# Minibinder variants against a reductase

Target reductase sequence: MISKYKKDYEKTVMGYLSYLPDFKNIKNLQEEMKLYTSDSNQFEVLIYQQDGNARGIVGIQEEKDFIIIRYLSLDPTMRDEKTKQLVMNDLKHLYTDKMITALPNWASLLNYLKENKTDE

Starting binder sequence: MSVEEIIARLLLEEAGEKFSKKLYKKLKPIIEKAIKENGRPKTRDDFLDFHVENSPELYELAKEILENN

Backbone model:
Amino acid sequence: MISKYKKDYEKTVMGYLSYLPDFKNIKNLQEEMKLYTSDSNQFEVLIYQQDGNARGIVGIQEEKDFIIIRYLSLDPTMRDEKTKQLVMNDLKHLYTDKMITALPNWASLLNYLKENKTDE
Amino acid sequence: MSVEEIIARLLLEEAGEKFSKKLYKKLKPIIEKAIKENGRPKTRDDFLDFHVENSPELYELAKEILENN
Repeated sequence: MISKYKKDYEKTVMGYLSYLPDFKNIKNLQEEMKLYTSDSNQFEVLIYQQDGNARGIVGIQEEKDFIIIRYLSLDPTMRDEKTKQLVMNDLKHLYTDKMITALPNWASLLNYLKENKTDE
Repeated sequence: MSVEEIIARLLLEEAGEKFSKKLYKKLKPIIEKAIKENGRPKTRDDFLDFHVENSPELYELAKEILENN
């Protein structure tokens, strides 16, 4: 299950961001968090949950016709292809009216959008 | 929106640049070359395959183009 950011998740989001190389620097991390606490709708962080527990985050940029994936950060024990498929299925369900794409460094996640063997 | 324009927008976003006609015109030739060499995507799945296979290399070329301005 994937849901939009709430202030109660601030520390959780900071924790998942710190797994990403760019955000091991504290200044970069703090500046990223400012994107999610502003009233801007363009940049959002989504919380991925399993059984009511946060398991990761997805950074997106929302445009008129697109959702652009900026990053994915999962629990270290859940970085398998099955979990990535579940995340991408949830993202597709949340944004049914937009084309989901990704920054070049995250484009490989788009491979999970091509396999629609399960009913949506 | 065309495949060329979509790819250009994604390359510019990764580079931290705002989209503009000027920057698009600079990037369009390398994108068009990639389309000619790999075939123009006709479906959404074709586009996803094209983006996965080509955009990391296109981004490296785009960085060189943008830095030489």

All structures and binding outcomes here are computer predictions, not measurements.

1. The Phe47Arg swap was predicted to make the binder bind the target worse. In the starting design, which served as the first baseline, Phe47 in the binder's helix 3 rested against target Met99. With arginine there, the binder could not be placed reliably on the target. A charged side chain was probably a poor substitute for a ring beside a nonpolar methionine. The baseline was kept.

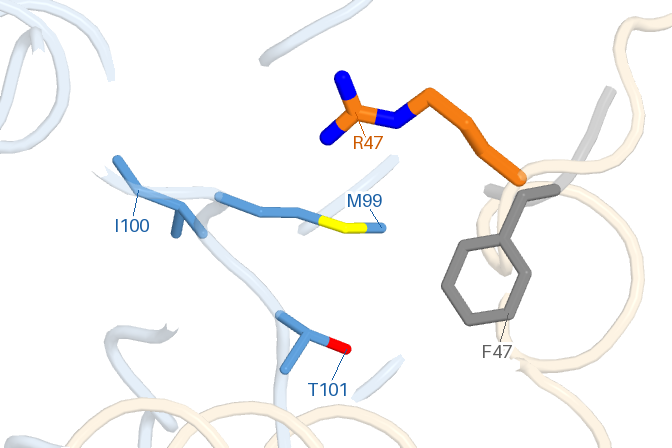
Phe47Arg laid onto the baseline's pose, with the old side chain in gray, the new one in orange and target Met99, Ile100 and Thr101 in blue. Each close-up shows one of several predicted models, with close polar atoms joined by dashes; a bond that most other predictions lack is treated as absent in the text.

2. With Asp49Met, the binder was expected to bind worse than the baseline. Asp49, in helix 3, had lain against target Lys114 and formed a salt bridge with it. The variant had no dependable binding geometry, so its contacts were unknown. Methionine offers neither a charge nor a good hydrogen bond to a lysine, which may explain the loss. The swap was dropped.

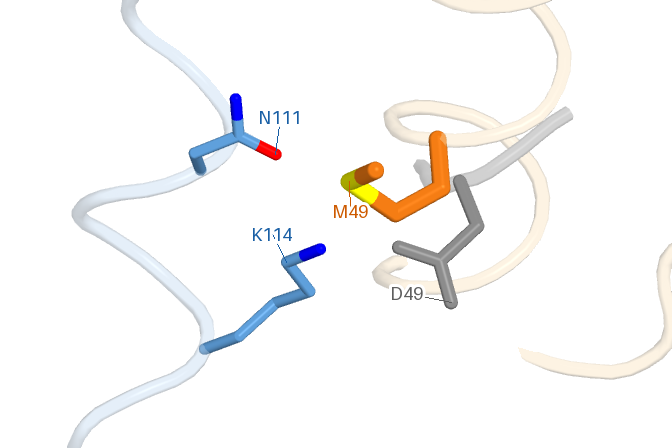
Asp49Met laid onto the baseline's pose, with target Asn111 and Lys114.

3. Glu14Pro weakened predicted affinity for the target. Glu14, in the binder's helix 1, had touched target Leu103, Pro104 and Asn105, hydrogen bonding to both the side chain and the backbone of Asn105. No trustworthy complex emerged for the variant. Proline cannot make those bonds and tends to disrupt helices, so it may also have distorted this part of the binder. Glu14 stayed.

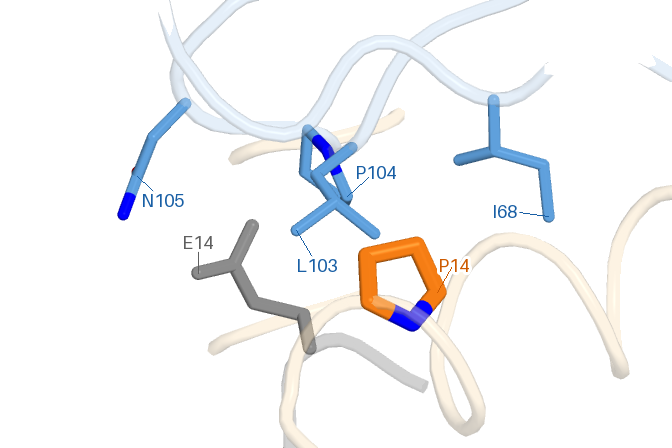
Glu14Pro laid onto the baseline's pose, with target Ile68, Leu103, Pro104 and Asn105.

4. For Phe47Ser, the prediction was weaker binding relative to the baseline. The swap removed the ring that had met target Met99, and the binder's position became uncertain. Serine is small and polar, and it presumably could not supply the nonpolar bulk of phenylalanine. The baseline did not change.

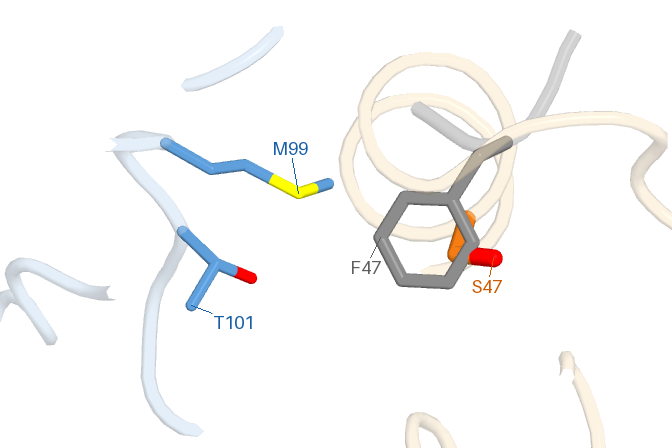
Phe47Ser laid onto the baseline's pose, with target Met99 and Thr101.

5. Edited by Ile6Phe, Glu13Lys and Val52Trp together, the binder was predicted to bind less strongly. In helix 1, Ile6 had contacted target Phe66, while Glu13 had hydrogen bonded to target Gln61 and sat near the like charge of target Glu63. Val52, in helix 3, had fitted against target Ala107, Ser108 and Asn111. The variant could not be positioned with confidence. The larger aromatic side chains may have crowded the interface, but no single swap could be blamed, and none was kept.

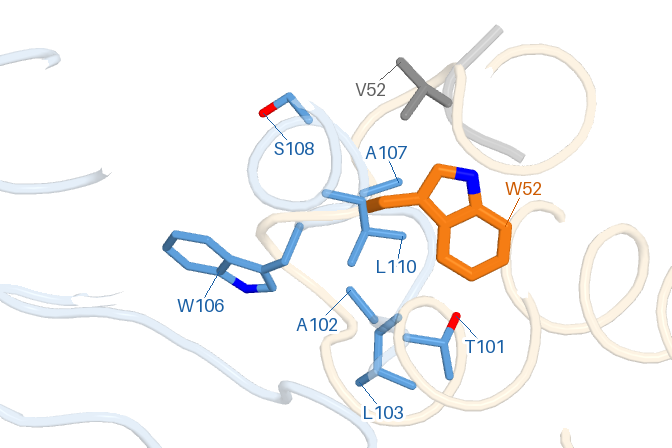
Val52Trp laid onto the baseline's pose, with nearby target residues including Ala107, Ser108 and Leu110.

6. Pro56Met was predicted to make the binder bind far better. Pro56, in helix 3, had only grazed target Pro104, whereas methionine settled against that loop residue. The longer nonpolar side chain probably covered the target's proline ring more fully, and removing a proline may also have steadied the binder's helix. Binder His51 lost contact with target Leu110, as did binder Val52 with target Ala107. This variant became the baseline.

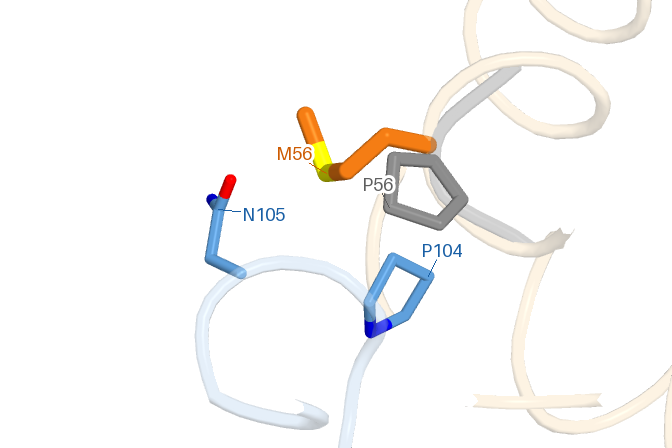
Pro56Met, with target Pro104 and Asn105.

7. With Leu10Ile, the binder was expected to bind about equally well. Leu10, in helix 1, had sat against target Ile68 and Thr101; isoleucine kept both and reached target Leu103. Binder Ile6, Glu13 and Val52 gained packing against target Met99, Gln61 and Leu110, respectively, but binder Glu14 lost its packing and backbone hydrogen bond with target Asn105. These changes may have offset one another. The swap was not carried forward.

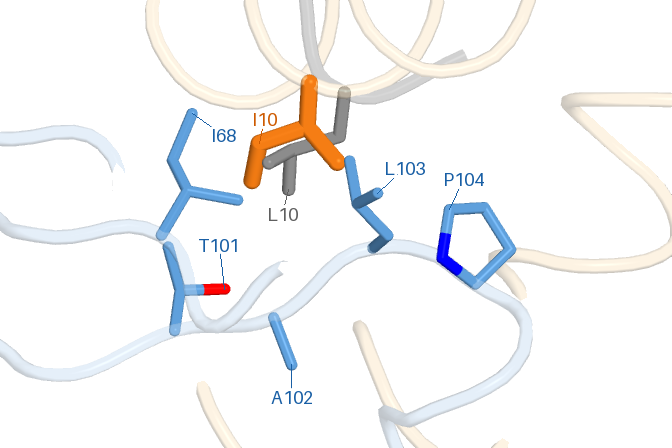
Leu10Ile, with target Ile68 and Thr101 through Pro104.

8. Ile6Tyr greatly weakened predicted affinity. Ile6 had leaned on Phe66, in a target strand, and with tyrosine there was no reliable bound arrangement. Although aromatic rings can stack well, this site may have lacked room for a larger side chain or a partner for its hydroxyl. The baseline kept Ile6.

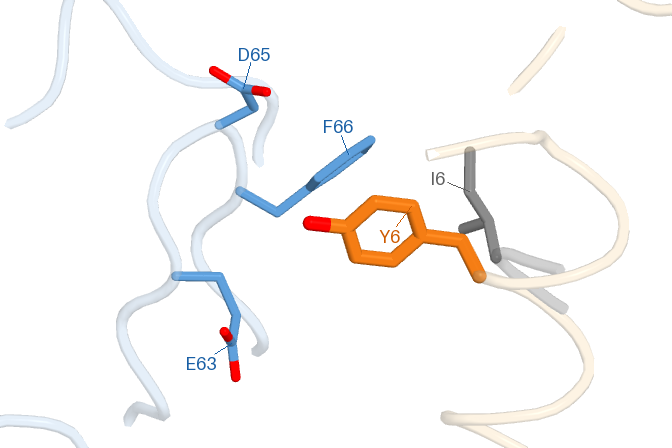
Ile6Tyr, with target Glu63, Asp65 and Phe66.

9. For Arg44Tyr, the prediction was improved binding relative to the baseline. Arg44, in helix 3, had packed against target Met99. Tyrosine held that contact, added one with target Ile100 and hydrogen bonded to the Ile100 backbone, while binder Phe47 lost its contact with Met99. A rigid ring with a polar tip plausibly suited this strand, which offered both nonpolar side chains and an available backbone group. Tyr44 joined Met56 in the baseline.

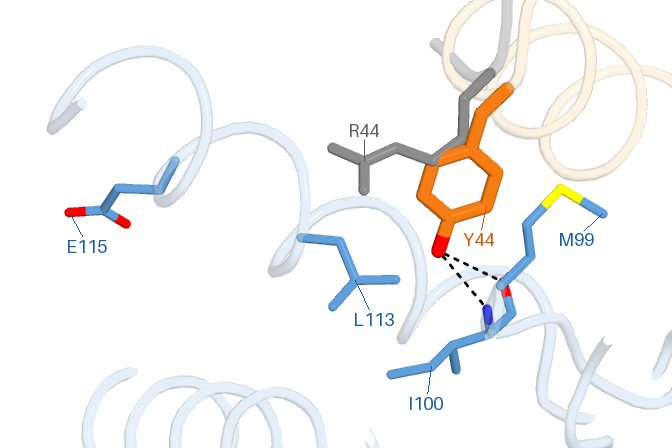
Arg44Tyr, with target Met99, Ile100, Leu113 and Glu115.

10. Edited by Leu10Ile, the new baseline was predicted to bind about as strongly as before. Isoleucine again added target Leu103 to the contacts with Ile68 and Thr101. Binder Glu13 gained packing against target Gln61, and binder Phe47 regained target Met99, but binder Glu14 again gave up its packing and backbone hydrogen bond with target Asn105. The trade appeared to be even, and Leu10 stayed.

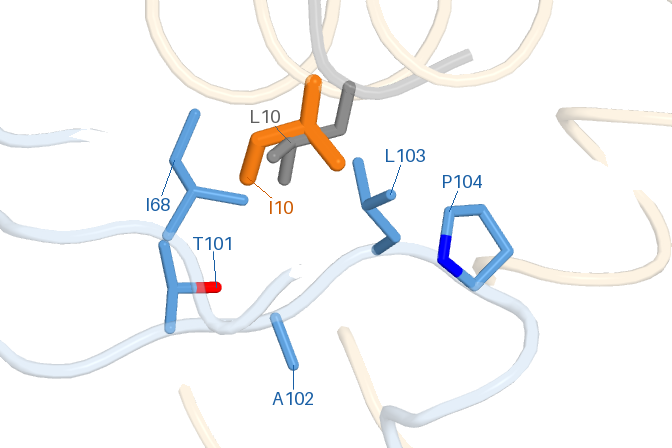
Leu10Ile, shown beside target Ile68, Thr101, Ala102, Leu103 and Pro104.

11. Glu14Thr was predicted to make the binder bind far worse. Glutamate had spanned target Leu103, Pro104 and Asn105 and hydrogen bonded to Asn105, while threonine touched only Pro104. The lost contacts may have contributed. Threonine also branches close to the backbone, which suits helices poorly, and it may have put an unpaired hydroxyl beside the target's proline ring. The swap was discarded.

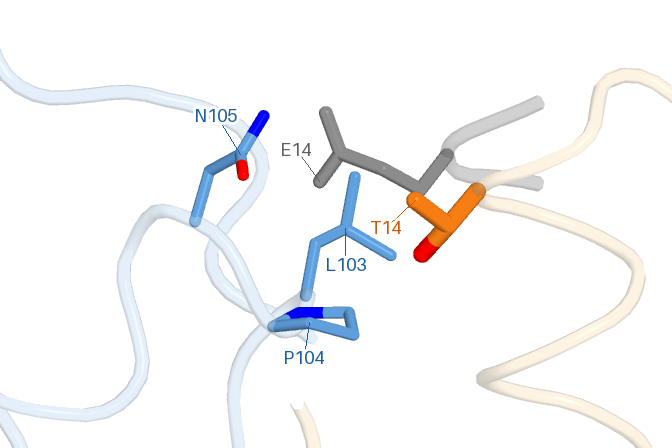
Glu14Thr, with target Leu103, Pro104 and Asn105.

12. With Phe47Asn, the binder was expected to bind far worse. In this baseline Phe47 made only slight contact with target Thr101, and the variant could not be placed reliably. So light a contact did not explain so large a loss. Since arginine and serine had also fared worse here, the ring may have supported the binder's own fold or its neighbors at the interface. Phe47 was retained.

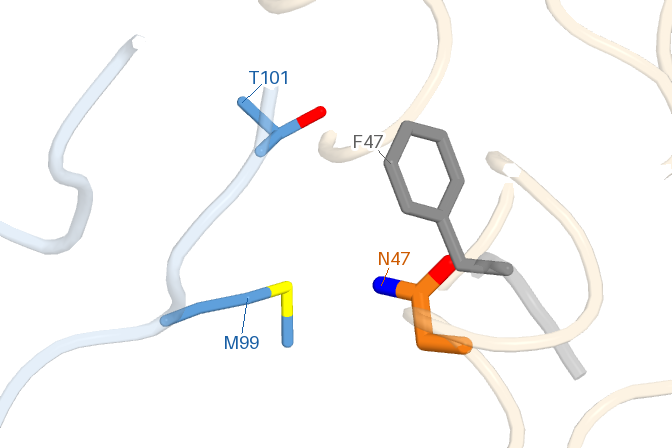
Phe47Asn, with target Met99 and Thr101.

13. Leu11Tyr sharply weakened predicted affinity. Leu11, in helix 1, had only brushed target Pro104. Tyrosine made full contact with it, and binder His51 gained target Ala107, but binder Met56 lost its hold on Pro104. The bulky ring may have displaced the methionine, exchanging a well-fitted contact for a poorer one. The baseline stood.

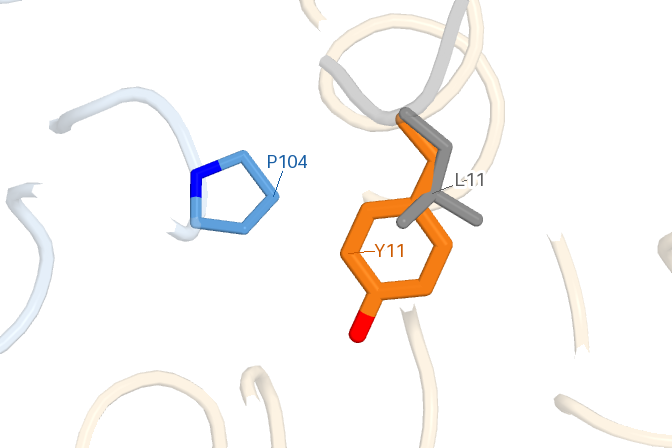
Leu11Tyr, with target Pro104.

14. For Leu48Ile, the prediction was stronger binding than the baseline's. Leu48, in helix 3, had lain against target Leu110 and Leu113; isoleucine met Leu110, Asn111 and Lys114 instead. Binder Asp45 gained contact with target Lys114 and a hydrogen bond to the backbone of target Glu115, and binder Ile6 reached target Met99. Binder Glu14, Val52 and Tyr59 lost packing against target Asn105, Asn111 and Pro104, respectively. The change in branching may have seated this end of helix 3 more snugly. Ile48 was carried forward.

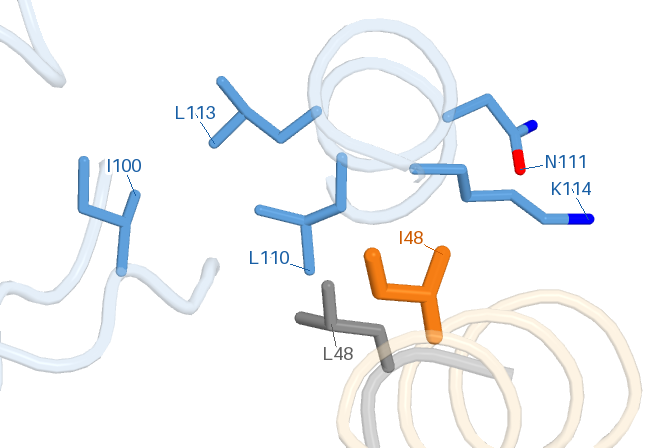
Leu48Ile, with target Ile100, Leu110, Asn111, Leu113 and Lys114.

15. Edited by Tyr44Met, the binder was predicted to bind less strongly. Methionine still touched target Met99 but lost both the packing and the backbone hydrogen bond with target Ile100. Binder Asp45 also lost its bond to target Glu115, and binder Phe47 and Ile48 parted from target Thr101 and Asn111, respectively. Like arginine, methionine engaged only Met99, suggesting that tyrosine's advantage lay in reaching Ile100. Tyr44 stayed.

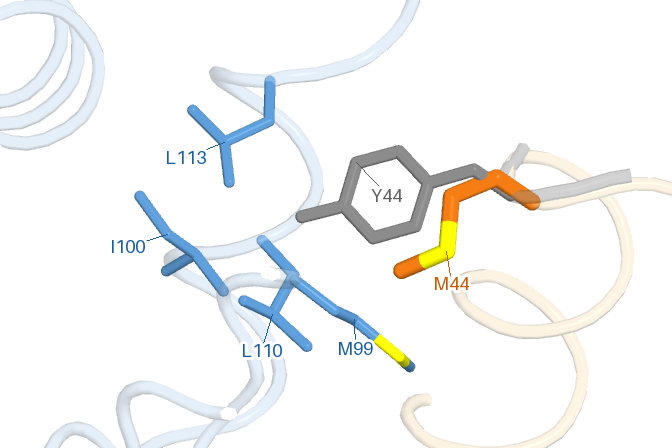
Tyr44Met, with target Met99, Ile100, Leu110 and Leu113.

16. Leu10Ile, Glu13Ala and Glu14Ala together were predicted to make the binder bind better. Ile10 kept the contacts with target Ile68 and Thr101. Ala13 gave up the hydrogen bond to target Gln61 and only skimmed the surface, while Ala14 kept target Pro104 but lost Leu103 and the bond to the Asn105 backbone. Binder Arg9 gained a salt bridge with target Glu63, binder Ile6 traded target Met99 for Phe66, and target Pro104 regained binder Tyr59 while losing binder His51. Replacing the glutamates with helix-friendly alanines may have steadied helix 1 and eased its approach to the acidic Glu63, though no swap could be credited alone. All three entered the baseline.

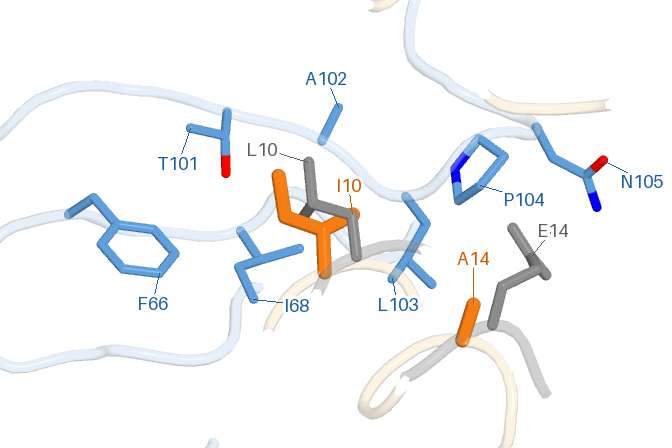
Leu10Ile and Glu14Ala, with target Phe66, Ile68 and Thr101 through Asn105.

17. With Asp49Asn, the binder was expected to bind about as well as the baseline. The salt bridge to target Lys114 became a hydrogen bond, and binder Asp45 no longer sat close to the like charge of target Glu115. Set beside the earlier methionine variant, this suggested that a polar partner for the lysine mattered more than a full charge. Asp49 was kept.

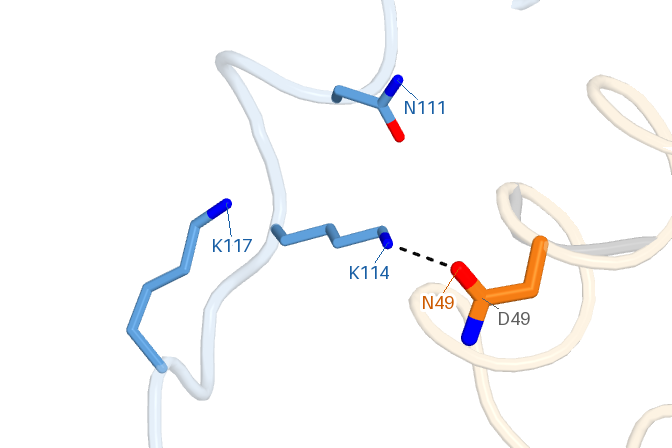
Asp49Asn, with target Asn111, Lys114 and Lys117.

The best design overall was variant 16, which carried Leu10Ile, Glu13Ala, Glu14Ala, Arg44Tyr, Leu48Ile and Pro56Met. It was predicted to bind far better than the starting design, and its interface was modelled with confidence.

Final binder sequence: MSVEEIIARILLAAAGEKFSKKLYKKLKPIIEKAIKENGRPKTYDDFIDFHVENSMELYELAKEILENN

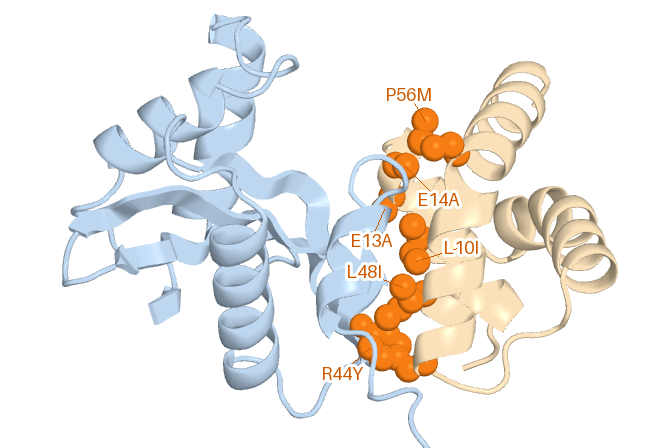
The whole final complex, with the target in pale blue, the binder in pale orange and the side chains that differ from the start as orange spheres.

The predictions favored a largely nonpolar interface carried by helices 1 and 3 of the binder. On helix 3, they favored methionine at position 56, which joined Ser55, Tyr59 and helix 1's Ala14 around target Pro104. Tyrosine did best at 44, packing on target Met99 and bonding to the Ile100 backbone, while binder His51, never varied, bonded to the backbone of target Ala102. Phenylalanine was preferred at 47, beside target Met99 and Thr101, and isoleucine at 48, against target Leu110, Asn111 and Lys114. At 49, either aspartate or asparagine served as a polar partner for that lysine.

On helix 1, the predictions favored isoleucine at 6 against target Phe66, and leucine or isoleucine at 10 against target Ile68 and Thr101. Alanines at 13 and 14 were favored in combination with Ile10, with binder Arg9 pairing with target Glu63. The predictions went against polar or charged replacements at binder position 47, methionine at 44 or 49, proline or threonine at 14, and tyrosine at 6 or 11.